# Tuning a minibinder against a tRNA-modifying enzyme

The starting design is a helical minibinder of 94 residues that rests its second and third helices against the target, a tRNA-uridine aminocarboxypropyltransferase from Pseudobdellovibrionaceae.

Target sequence: MLQRKRKTKSPCPECFLHPNLCICEVITSIQTKAKLSLIVHAKELKRTTNTGRLALKVLENSQMIVRGQNREPVDLSPLINDDYQSLLFFPADDAVQLTESFIKNISKPIHLLVPDGNWRQASKVAIRHPELKTLPRVMITKPNMAREHLRAESSEIGMATLQAIAEAFRIIEGETSYELLMKVYRAKLENTLKGRGQQSRVSIDPAGSIS

Starting binder: MTFYEEGVEKILDMSDEEFEEFRDKVGALGNDMIWFVLLNYPMDDNVEKFKKFIYKFGKEDKMTKKEYKKLLKEFIEFLKENMPEVYEKYIVNN

The binder's Glu20, Asp24, Glu60 and Asp61 form salt bridges with a basic patch around target Arg120. Binder Ile34, Ile54 and Phe57 gather around target Trp119, while binder Trp35 lies against target Phe89, Ala160 and Ala164. Nothing here is measured: all structures and effects on binding are computed.

## Step 1

What happens on changing the binder's glutamate 20 to tyrosine, aspartate 32 to tyrosine and valine 47 to tryptophan?

Result: Predicted affinity falls. In a shifted pose, Tyr32 reaches target Thr49 and Trp47 meets target Met139, but position 20 loses its salt bridges to target Lys43 and Arg120. The added packing may not repay the lost charge pairing.

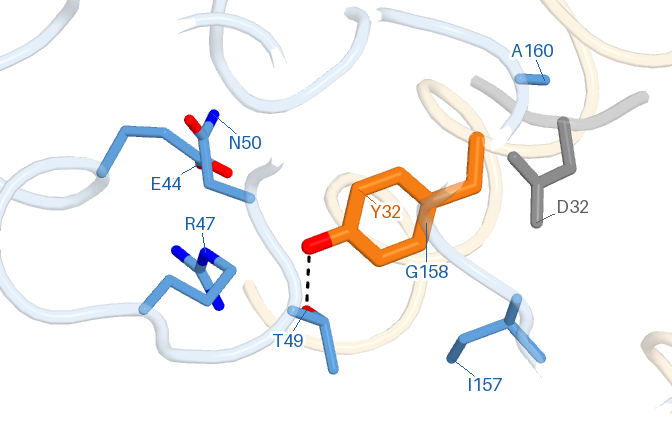
Aspartate 32 to tyrosine (old side chain gray, new orange), with target residues including Thr49, Ile157 and Gly158 in blue. Throughout, dashed lines are the polar contacts of just the one model drawn; the discussion ignores those that don't recur across predictions.

## Step 2

How does helix 2 respond to mutating glycine 27 to glutamine and aspartate 32 to glycine?

Result: The modelled interface deteriorates sharply, and the binder can no longer be placed reliably. Gly27 normally hydrogen-bonds to target Trp119, backbone to backbone. Glutamine might crowd that approach, or the new glycine might loosen the helix.

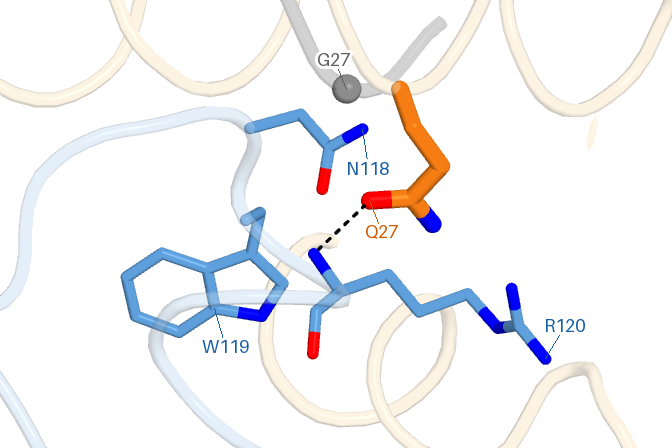
Glycine 27 to glutamine, beside target Asn118, Trp119 and Arg120.

## Step 3

What follows from glutamate 6 to lysine in helix 1, with proline 42 to glycine and methionine 43 to asparagine in a loop?

Result: Predicted affinity rises, and this becomes the working design. Gly42 forms a backbone hydrogen bond with target Lys142, perhaps because glycine is flexible and has the amide hydrogen proline lacks. Position 43 moves from target Gln97 and Met139 to Pro143, and the shifted pose lets binder Asp32 bond to the backbone of target Met159 and Ala160. Lys6 makes no lasting contact, and no mutation can be credited alone.

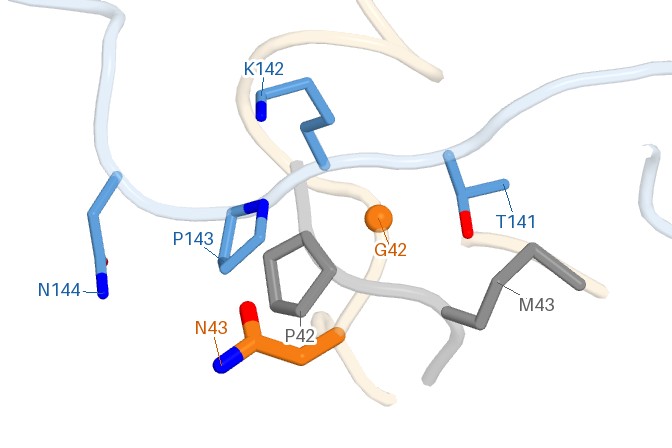
Proline 42 to glycine and methionine 43 to asparagine near target Lys142 and Pro143, with the old binder laid onto the new pose.

## Step 4

What does leucine 39 to glutamate, in helix 2, do alone?

Result: The predicted effect is strongly negative, with no dependable pose. Leu39 sits against target Lys142, Gln163 and Ala164, where a charged group probably pays heavily for shedding water.

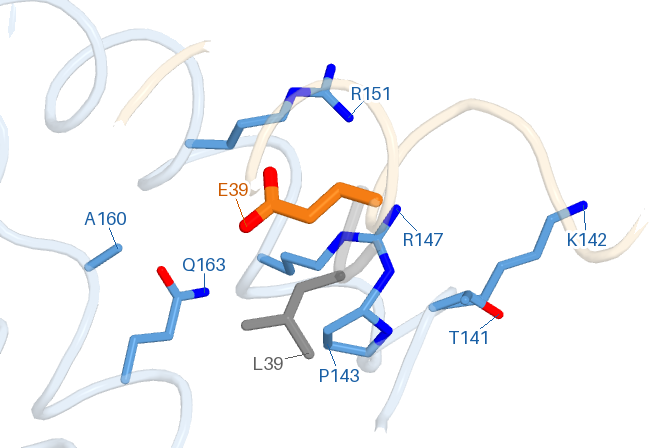
Leucine 39 to glutamate, near target Lys142 and Gln163.

## Step 5

How about leucine 39 to aspartate, with lysine 51 to valine and phenylalanine 57 to tryptophan in helix 3?

Result: Predicted affinity falls steeply. Asp39 pairs with target Lys142 but gives up leucine's packing against target Gln163 and Ala164. Val51 meets target Pro91 and Ala92, while position 57 loses most of its contact with target Trp119. A salt bridge seems a poor substitute for leucine, though the other mutations may contribute.

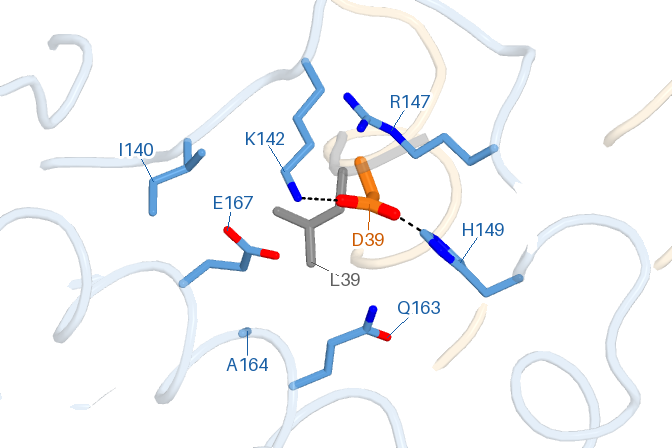
Leucine 39 to aspartate, among target Lys142, Gln163 and Ala164.

## Step 6

What if leucine 39 to glutamate accompanies lysine 51 to tryptophan and tyrosine 55 to lysine?

Result: The combination is computed to be highly unfavorable. Glu39 pairs with target Arg151, Lys55 pairs with target Asp93, and Trp51 leans on target Ala92 and Asp93. However, the binder shifts, and its Gly27 loses the backbone bond to target Trp119.

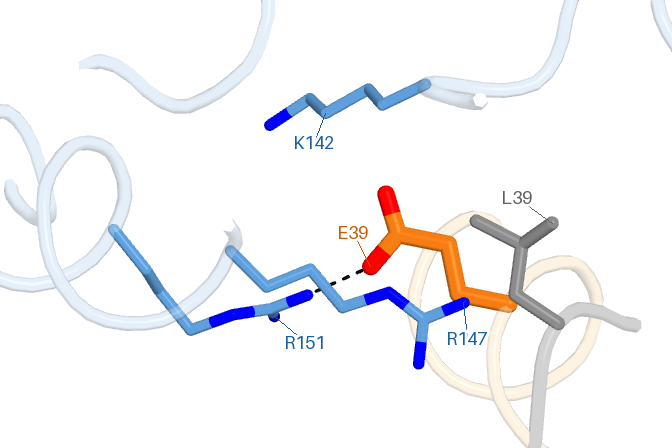
Leucine 39 to glutamate near target Lys142 and Arg151, with the old binder laid onto the new pose.

## Step 7

What comes of phenylalanine 19 to tyrosine and phenylalanine 36 to tyrosine, both in helix 2?

Result: The modelled interface improves, and both mutations are kept. Their own contacts do not explain it: position 19 still has no stable partner, and position 36 leaves target Leu150 to graze Ala160. The benefit may be indirect, since binder Asn43, Ile54 and Tyr55 gain hydrogen bonds to target Thr141, Trp119 and Asp93, respectively.

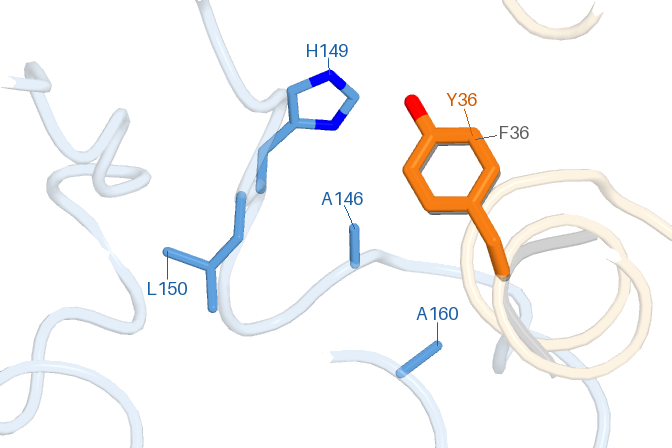
Phenylalanine 36 to tyrosine, near target Leu150 and Ala160.

## Step 8

How does the design fare with aspartate 24 to asparagine, glutamate 60 to phenylalanine and tyrosine 90 to phenylalanine?

Result: There is a large fall in predicted affinity. Asn24 hydrogen-bonds to target Arg120 but forfeits aspartate's salt bridges, and loop position 60 lets go of target Arg120 and Lys124. Position 90 stays against target Ile157, so the loss of acids facing the basic patch is the likelier cause.

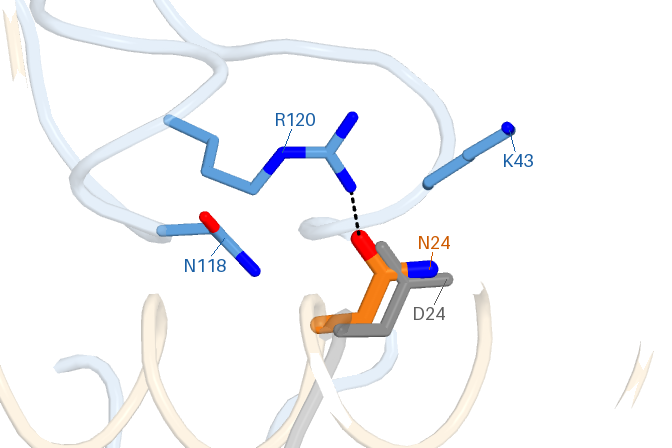
Aspartate 24 to asparagine, with target Lys43, Asn118 and Arg120.

## Step 9

What is the effect of glycine 30 to leucine, in helix 2?

Result: The mutation is computed to be favorable and joins the working design. Glycine only skims target Trp119, whereas leucine rests against it. Covering that aromatic ring with a nonpolar side chain plausibly explains the gain, and leucine may also steady the helix.

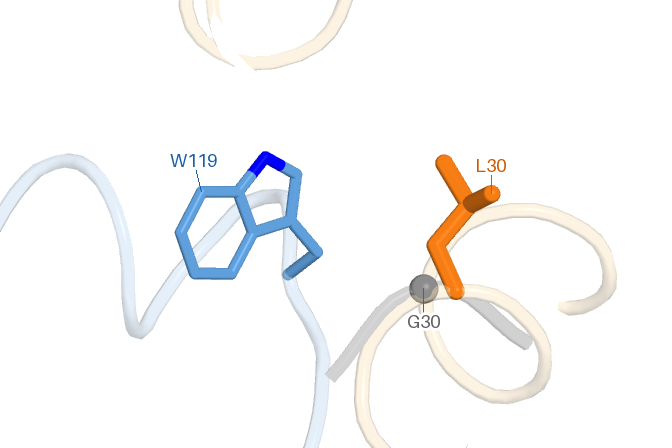
Glycine 30 to leucine, beside target Trp119.

## Step 10

Where do arginine 23 to leucine in helix 2 and tyrosine 41 to phenylalanine in the following loop lead?

Result: The predicted effect is negative. Leu23 keeps contact with target Arg120 and removes a nearby like charge, which might have been expected to help. Position 41 still only brushes target Lys142. The cost may lie elsewhere, as binder Ala28 and Asn31 lose contacts with target Arg47 and Asp116.

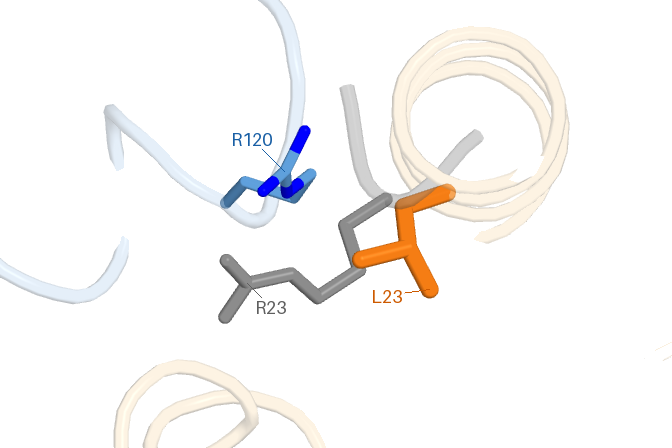
Arginine 23 to leucine, beside target Arg120.

## Step 11

And if tyrosine 41 to phenylalanine is paired with valine 47 to leucine?

Result: Predicted affinity is about level, so the working design stands. Phe41 and Leu47 sit at the fringe near target Thr141, apparently too lightly engaged to matter.

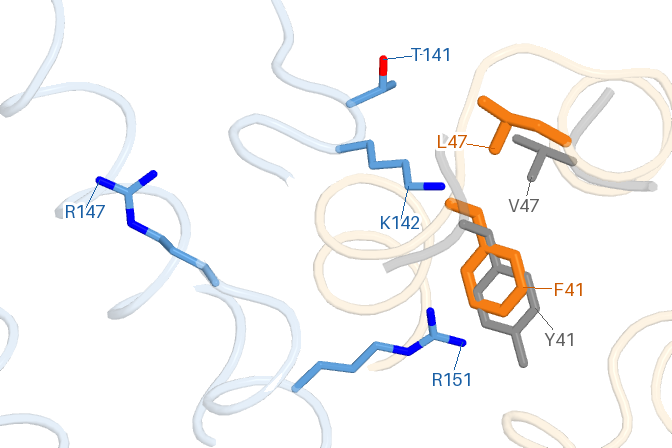
Tyrosine 41 to phenylalanine and valine 47 to leucine, near target Thr141 and Lys142.

## Step 12

What do tyrosine 55 to arginine and glycine 58 to threonine do in helix 3?

Result: The predicted effect is roughly neutral, and neither is kept. Arg55 trades tyrosine's hydrogen bonds with the target backbone at Pro91, Ala92 and Asp93 for a salt bridge to Asp93. Thr58 bonds to target Trp119 as binder Ile54 loses its bond there. Gains and losses appear to cancel.

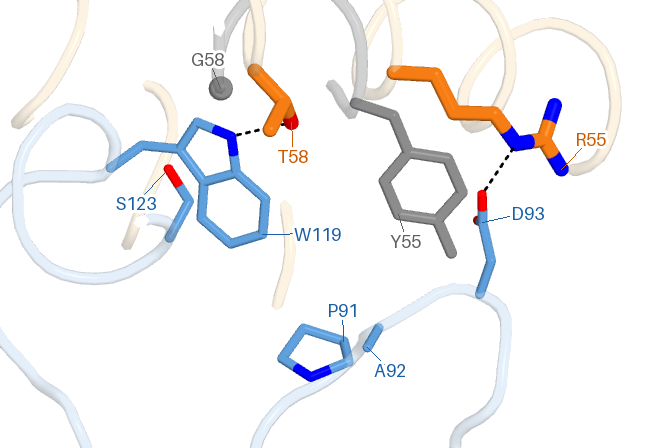
Tyrosine 55 to arginine and glycine 58 to threonine, near target Asp93 and Trp119.

## Step 13

How does isoleucine 34 to valine, in helix 2, affect the design?

Result: The modelled interface holds about steady, and isoleucine stays. Valine also reaches target Pro91 and Trp119, suggesting that either branched nonpolar side chain suffices.

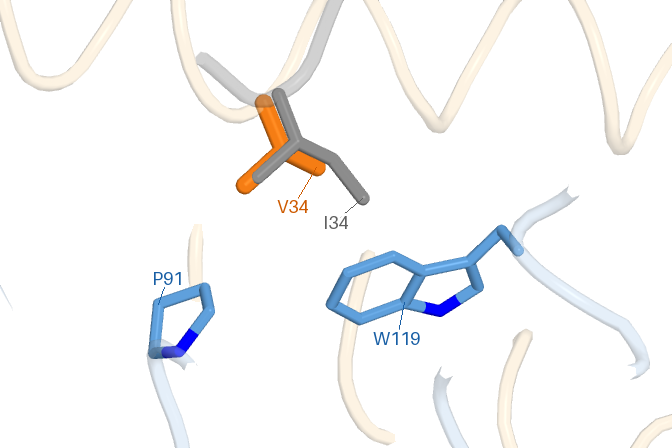
Isoleucine 34 to valine, with target Pro91 and Trp119.

## Step 14

What happens with aspartate 32 to proline, tyrosine 41 to glutamine and phenylalanine 57 to tyrosine?

Result: The modelled interface deteriorates greatly. Pro32 touches target Ile157 but cannot reproduce aspartate's hydrogen bonds to the backbone of target Gly158, Met159 and Ala160, and it may distort helix 2. Gln41 has no lasting contact, and Tyr57's packing against target Trp119 and Arg120 evidently does not compensate.

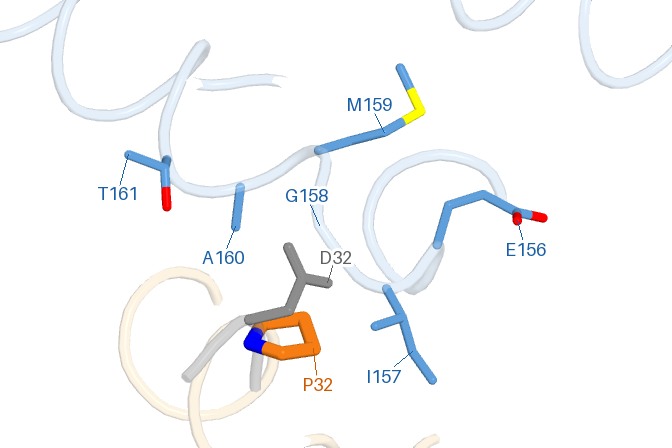
Aspartate 32 to proline, beside the target stretch from Glu156 to Thr161.

## Step 15

What does arginine 23 to alanine do by itself?

Result: Predicted affinity falls. Ala23 still touches target Arg120, but binder Ala28 and Asn31 lose their contacts with target Arg47 and Asp116, as in step 10. Arginine may help position this stretch of helix despite the neighboring positive charge.

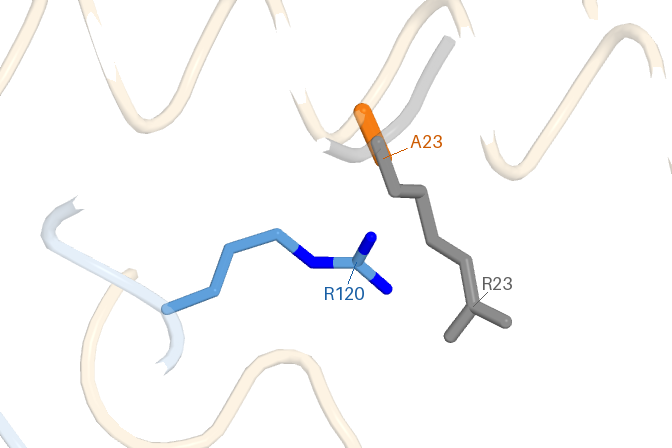
Arginine 23 to alanine, beside target Arg120.

## Step 16

What follows from glycine 27 to leucine, isoleucine 34 to valine and tyrosine 41 to asparagine?

Result: These mutations are computed to be very unfavorable. Leu27 keeps the backbone bond to target Trp119 and adds packing around it, but binder Glu20 and Arg23 lose contacts with target Arg120, and binder Asp24 loses its backbone bond to target Asn118. Val34 is neutral alone and position 41 remains peripheral, so bulk at position 27 is the likeliest cause.

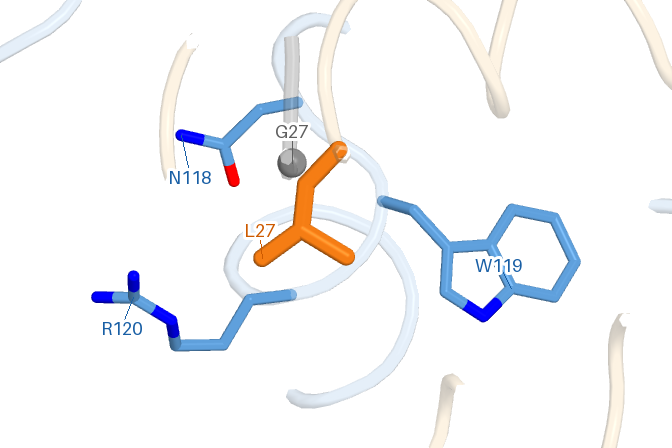
Glycine 27 to leucine, against target Asn118, Trp119 and Arg120.

## The final design

The best design is the one from step 9, predicted to bind far better than the start, with a confidently modelled interface. It carries Lys6, Gly42 and Asn43 from step 3, Tyr19 and Tyr36 from step 7, and Leu30.

Final binder: MTFYEKGVEKILDMSDEEYEEFRDKVGALLNDMIWYVLLNYGNDDNVEKFKKFIYKFGKEDKMTKKEYKKLLKEFIEFLKENMPEVYEKYIVNN

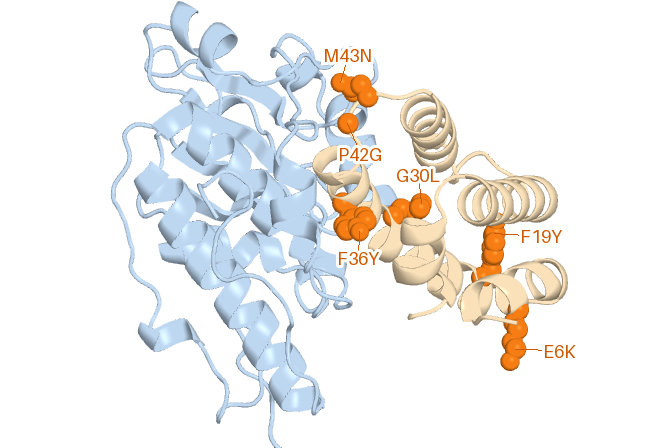
The final complex, with the target pale blue, the binder pale orange and side chains that differ from the start as orange spheres.

## What this target wants

The predictions favor an interface carried mainly by helix 2, with nonpolar side chains at its center. Binder Leu30, Ile54 and either isoleucine or valine at 34 cover target Trp119. Binder Trp35 lies among target Phe89, Pro91 and Ala160, and binder Leu39 rests on target Gln163 and Ala164.

Around this center, they favor acids at binder positions 20, 24 and 60, facing target Lys43, Arg120 and Lys124, and aspartate at 32 to bond with the target backbone from Gly158 to Ala160. Arginine is preferred to leucine or alanine at binder position 23.

The clearest thing to avoid is an acid at binder position 39, even when it forms a salt bridge. The predictions also discourage enlarging the binder's Gly27, replacing its Asp32 or removing the acids opposite the basic patch, although those lessons come only from combined mutations.